User: A binding site on a Sphingomonas response regulator mixes greasy side chains with charged ones across its helices and a loop. How does a nanobody cover the first kind while accommodating the second?

Target: MRNGYGNTILVVDDEERIRSIIGEHLDECGFKTVLACNGDDALLLVKKCPEIDLIITDVKMPGILNGFDFIESALASRPTLRTIIMSGFTDEAETRRHVAQRFLIKPFTMSYLENEVYGLLEIDS

Starting nanobody: QVQLVESGGGLVQAGGSLRLSCAVSGRTFSVKEMGWFRQAPGKEREFVAGIYLSLGRTYVADSAKGRFTISRDNAKNSVYLQMDSLKPEDTALYYCAARNDRVVDEPERPELFDYWGQGTQVTVSS

Here is the predicted structure of the unmutated complex.
Amino acid sequence: MRNGYGNTILVVDDEERIRSIIGEHLDECGFKTVLACNGDDALLLVKKCPEIDLIITDVKMPGILNGFDFIESALASRPTLRTIIMSGFTDEAETRRHVAQRFLIKPFTMSYLENEVYGLLEIDS
Amino acid sequence: QVQLVESGGGLVQAGGSLRLSCAVSGRTFSVKEMGWFRQAPGKEREFVAGIYLSLGRTYVADSAKGRFTISRDNAKNSVYLQMDSLKPEDTALYYCAARNDRVVDEPERPELFDYWGQGTQVTVSS
């Protein structure tokens, strides 16, 4: 339907099943996807891969950086990144939802996520 | 429209096996994910197993791990639930469900499925 050619998306989630479903769906949309299972590795990828245009990250992940901390650090080095946070419904998520450009409460459909990605990347439908 | 028809239920002794089938008709190309749910008298409908049709990746509820297997036959537009080592607590009305969209997190929630069959009864006697 829509074509994501030319854009690279970093997907960060410690749950392999979720990471795989999102990655496969975005690949089907024509995006190049880069996957990470924690915020620390994700931050290294942001530094190593300037082609990353957009980040999709879970909040709750193992390691030092949670998803909010990861996004703040990534934006400090590259302020033009587009950002989406995926979260369960929690008090912390409510107080920090502004950290990313989009804040998605799980569960949600892949079509919903896809539309948010297209919106942030300004891709016509 | 997508229509789902379950079959294969019946009465079986504990320790026995049954294979449920779900025939899918209508706009079958639009279906992305299917699953099995069950509902015992007086209980809420609970997830049993699901499958991503394009990937073939499956997921099974903890109560059914090691005993139940979900599979597909895309040529026949059918999904199956092989139930082994059946227990009396498996007694329930079993429903096939389908949806046109993949779901991120909590894929087992019944409100996230678009189409439902009428159900097939499974009764496990001791």

Advisor: This one uses CDR2 against a helix, while CDR3 also pairs with the target loop's backbone. Residues are numbered sequentially along each chain, without an antibody numbering scheme. All structures and changes in binding described here are predictions rather than measurements.

User: What does R102D do to the nanobody?

Advisor: R102, in CDR3, touches target I21, forms a salt bridge with E28, and meets M110 through both side chain and backbone. The mutant is predicted to bind more weakly, so the start remains the working design. No reliable complex emerges; aspartate probably covers too little surface and may repel target E28.

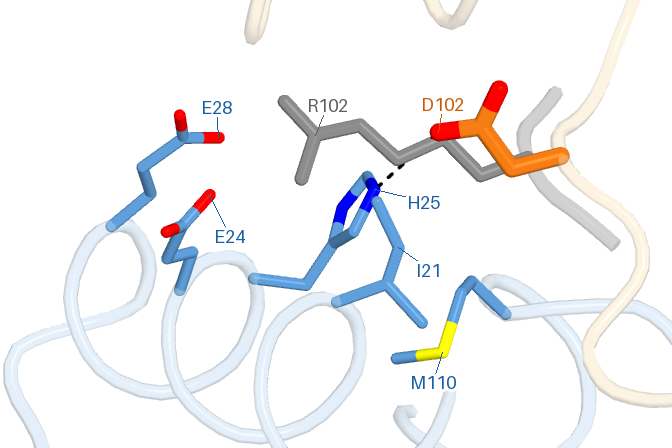
R102D, with the old side chain gray, the new one orange, and target I21, E28 and M110 blue. Here and below, any dashes link polar atoms that lie close in one sampled model; only those that persist from model to model count as bonds in the text.

User: And V103N+P107L?

Advisor: In CDR3, V103 grazes target P107, F108 and T109, while the binder's own P107 rests on target R17. The pair comes out behind in the prediction. Its placement is uncertain, leaving the cause open.

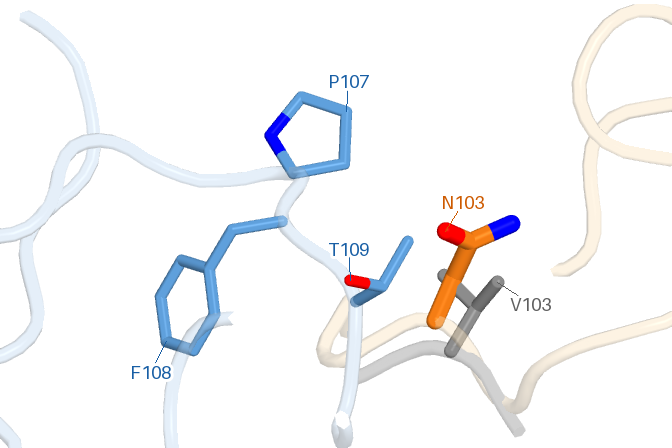
V103N beside target P107, F108 and T109.

User: What about D101N+V103A+V104D?

Advisor: All three sit in CDR3. D101 hydrogen-bonds to target T109 and S111, and V103 lightly touches the target loop. V104 lies against target I22, F108 and M110, pairing backbones with F108. This mutant is expected to be a far weaker binder. It has no dependable pose; burying charge among hydrophobic residues is a plausible cost, though the mutations cannot be separated.

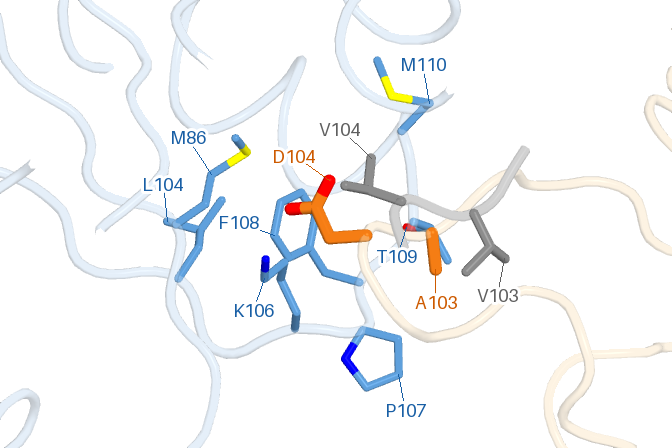
V104D and V103A, overlaid on the earlier pose, near target F108, T109 and M110.

User: How does V103L+R109Q fare?

Advisor: Both CDR3 residues only brush the target loop, R109 at target P107. The combination is computed to be strongly unfavorable. The mutant cannot be placed confidently, and such light contacts do not explain the loss.

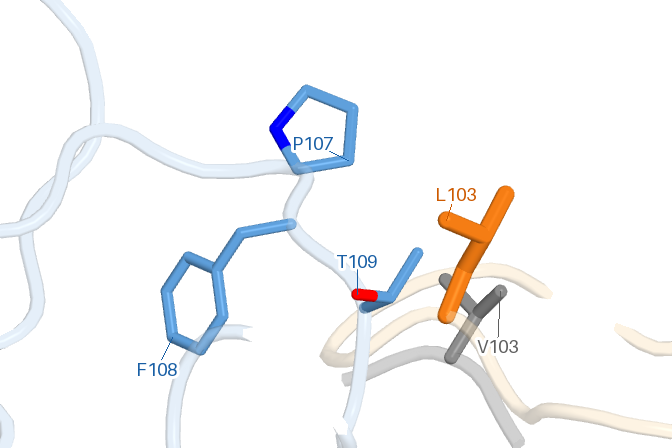
V103L near target P107, F108 and T109.

User: And Y52V+D101N?

Advisor: Y52, in CDR2, touches target I21 and hydrogen-bonds to R17; D101 engages target T109 and S111. Predicted binding is about the same, so neither mutation is kept. V52 retains only target I21, while N101 still bonds to target S111. New contacts, including a hydrogen bond from binder S54 to target E24, may offset the losses.

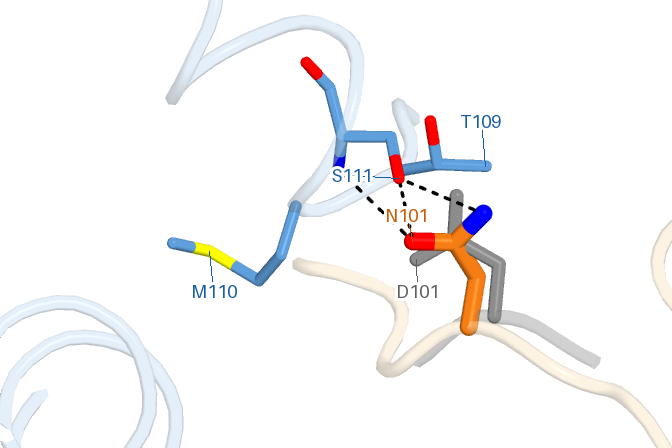
D101N beside target T109, M110 and S111.

User: What happens with V103I+D105S?

Advisor: V103 skims the target loop, and D105, also in CDR3, touches target I18 and K106, close to the like charge of E15. The prediction is level, and the working design stays. I103 reaches target T109 and S105 keeps target K106; any relief of repulsion may be balanced by lost packing.

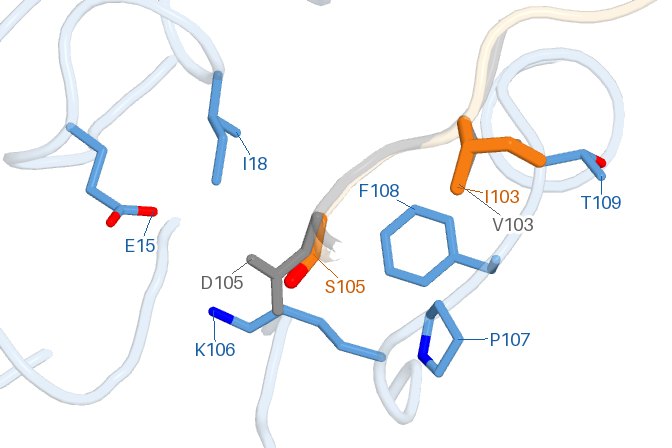
D105S and V103I with target E15, I18, K106 and T109.

User: And V103I alone?

Advisor: Replacing that lightly touching valine leaves predicted binding essentially unchanged, so valine stays. Isoleucine settles against target T109, a contact that apparently adds little.

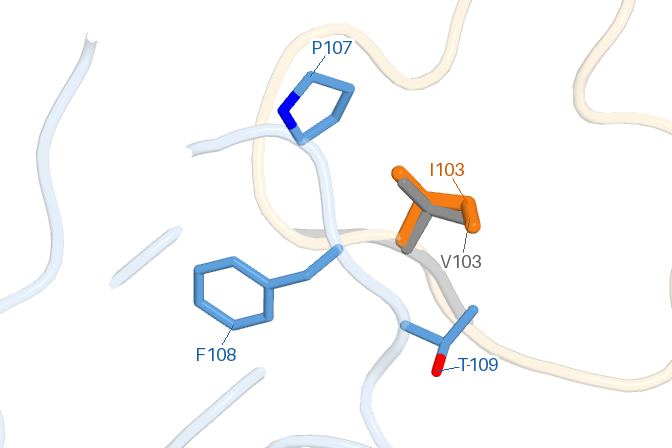
V103I beside target P107, F108 and T109.

User: What about D105N+R109K?

Advisor: D105 sits by target E15, I18 and K106, and R109 grazes target P107. Together the mutations are expected to hurt. With no trustworthy pose, the cost of these mild substitutions is unexplained.

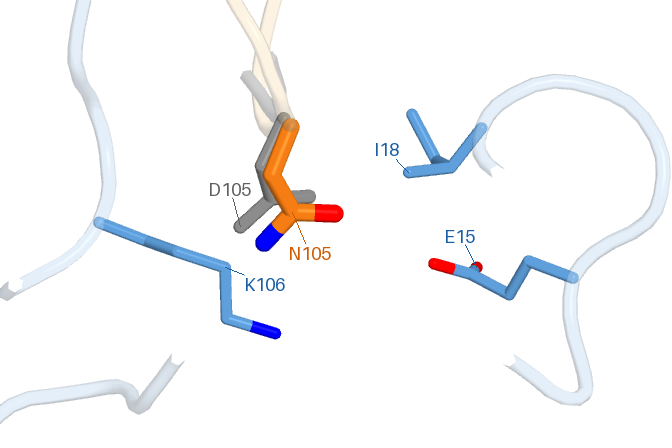
D105N near target E15, I18 and K106.

User: What does R102Y do?

Advisor: It replaces the arginine that lies on target I21 and M110 and pairs with E28. The mutant is predicted to bind more tightly and becomes the working design. Tyrosine loses the salt bridge but keeps the packing and backbone bond, while binder E108 gains a salt bridge to target R17. An aromatic ring probably suits this hydrophobic patch better.

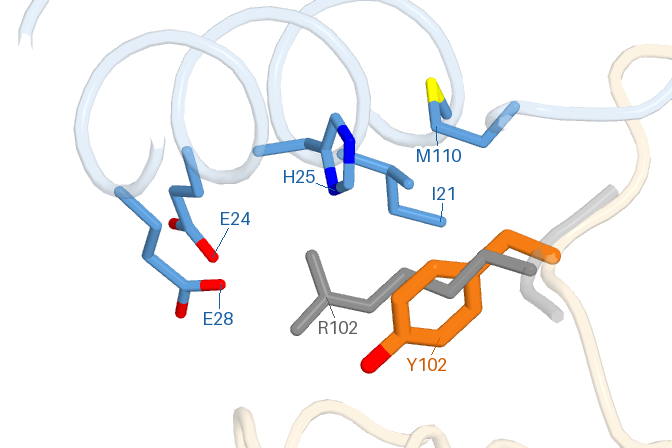
R102Y among target I21, H25, E28 and M110.

User: And L55I+Y102R?

Advisor: L55, in CDR2, leans on target E24, and Y102 covers target I21 and M110. This comes out behind in the prediction. I55 hardly reaches the target; R102 regains target E28 and bonds to H25 but misses I21. Those polar contacts seemingly fail to repay the lost packing.

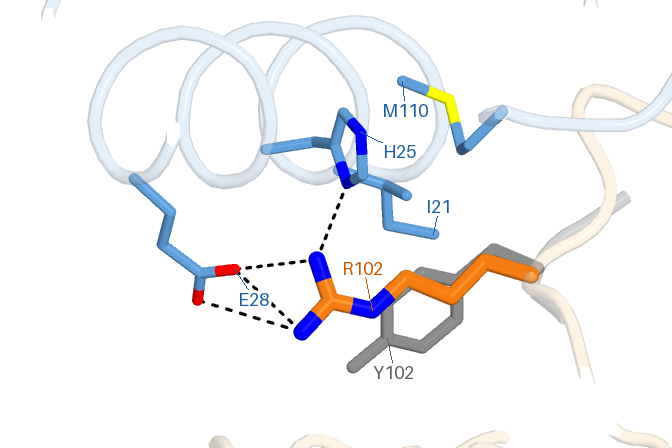
Y102R with target I21, H25, E28 and M110.

User: How about Y52V+E106M?

Advisor: Y52 contacts target R17 and I21. E106, in CDR3, forms a salt bridge with target K106 near the like-charged E15. The mutant is predicted to bind much more weakly. V52 keeps only target I21, M106 makes no lasting contact, and binder E108 and R57 each lose a salt bridge, although binder E33 gains one to target R17. The net loss of charge pairs may contribute, since Y52V is tolerated in the earlier pairing, but the contacts do not fully explain so large a drop.

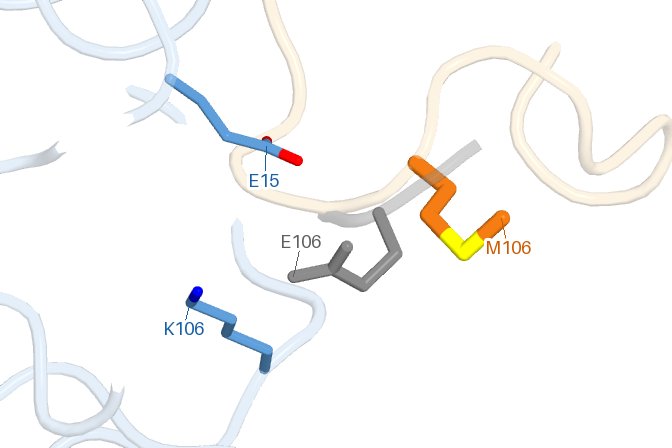
E106M near target E15 and K106.

User: What about R57L+L112Y?

Advisor: R57, in CDR2, forms salt bridges with target E16 and E24 and touches S20; L112, in CDR3, rests on target P107. The pair is computed to be favorable and joins the working design. L57 keeps target S20 and Y112 keeps target P107, although binder Y52 loses its hydrogen bond. Leucine may fit the helix better, or the ring may cover proline better; neither is tested alone.

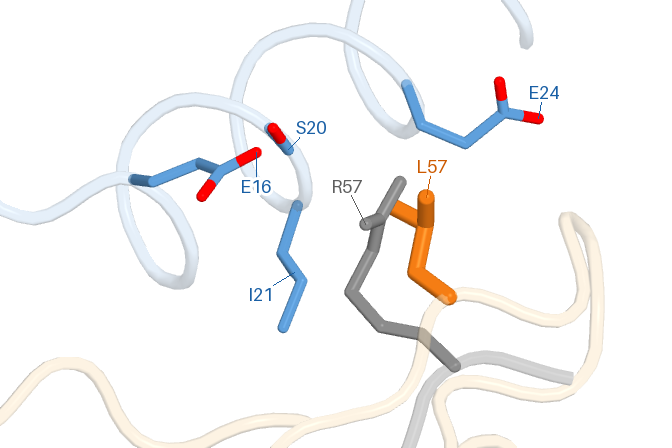
R57L beside target E16, S20, I21 and E24.

User: And Y59W+Y102R+V104T?

Advisor: Y59, in CDR2, lies on target R17, Y102 on target I21 and M110, and V104 on target F108. The mutant is expected to be a weaker binder. W59 keeps its contact, but the pose shifts: positions 102 and 104 lose their backbone pairing, and D101 leaves target T109 and S111. Making both CDR3 side chains more polar may unseat the loop.

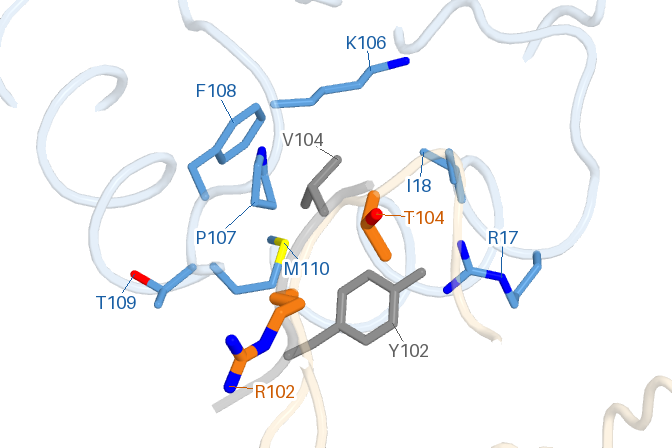
Y102R and V104T with target R17, F108 and M110.

User: How does L55I+Y102V fare?

Advisor: L55 touches target E24, while Y102 spans target I21 and M110. The change is computed to be unfavorable. I55 adds target I21, whereas V102 holds only target M110, backbone bond included. Valine may be too short to span the patch, though L55I could share the blame.

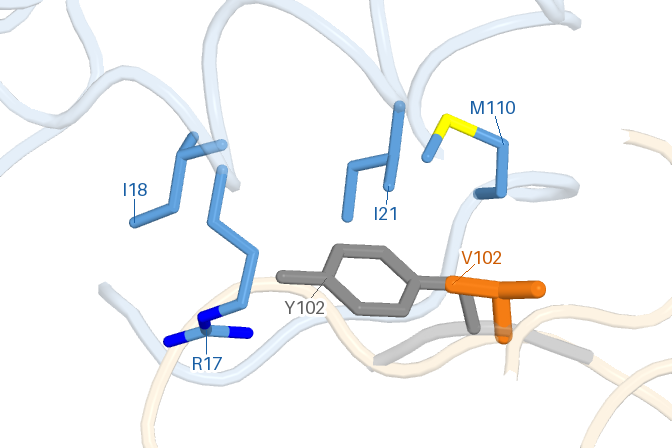
Y102V near target I18, I21 and M110.

User: What about Y52K+D101N+V104R?

Advisor: Y52 touches target I21, D101 bonds to target S111, and V104 pairs with target F108. These mutations are expected to hurt greatly, and none is kept. No credible pose results; adding charges at hydrophobic contacts is a likely cause.

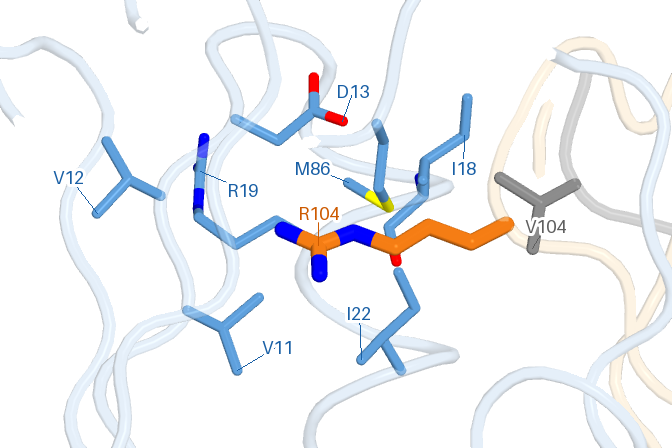
V104R, overlaid on the earlier pose, near target D13, I18, I22 and M86.

User: And E33D+E106G+P107A?

Advisor: Binder E33, in CDR1, and binder P107 have no persistent target contact here. E106 touches target E15 and I18, with the negative charges of target D13, E15 and D58 nearby. The mutant comes out ahead in the prediction and becomes the working design. G106 just brushes target P107, while D33 and A107 make no lasting contact. Binder K32 gains a salt bridge to target E28, L55 reaches target I21, and Y102 reaches target I18. Removing an acid from acidic surroundings plausibly helps, but that mutation is not isolated, and the earlier mutant with E106M falls far behind. Glycine and the loss of proline may also let CDR3 settle differently.

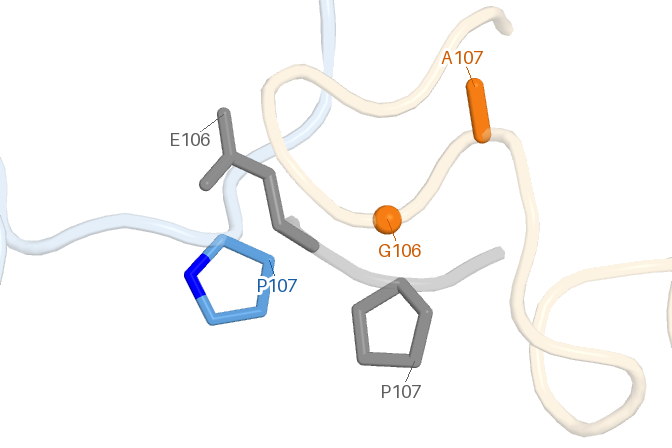
E106G and P107A near target P107, with the old binder overlaid on the new pose.

User: Which design is best overall, and what does this target want from a binder?

Advisor: The best design carries E33D+R57L+R102Y+E106G+P107A+L112Y and is predicted to bind far more tightly than the start.

Final nanobody: QVQLVESGGGLVQAGGSLRLSCAVSGRTFSVKDMGWFRQAPGKEREFVAGIYLSLGLTYVADSAKGRFTISRDNAKNSVYLQMDSLKPEDTALYYCAARNDYVVDGAERPEYFDYWGQGTQVTVSS

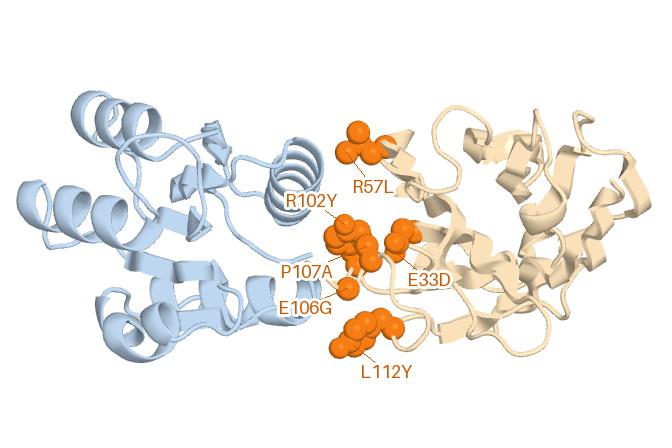
The final complex, target pale blue and binder pale orange, with side chains that differ from the start as orange spheres.

The predictions favor a CDR3 that pairs backbones with target F108 and M110, with a small hydrophobic residue at 104, an aromatic at 102 covering target I18, I21 and M110, and a hydrogen-bonding residue at 101 for target S111. Binder Y52, L55, L57 and Y59 supply aromatic and aliphatic packing along the helix, Y112 covers target P107, and K32 pairs with the charge of target E28. The predictions disfavor aspartate at 102 and, judging from combined mutations, polar or charged residues at 104 and perhaps an acid at 106.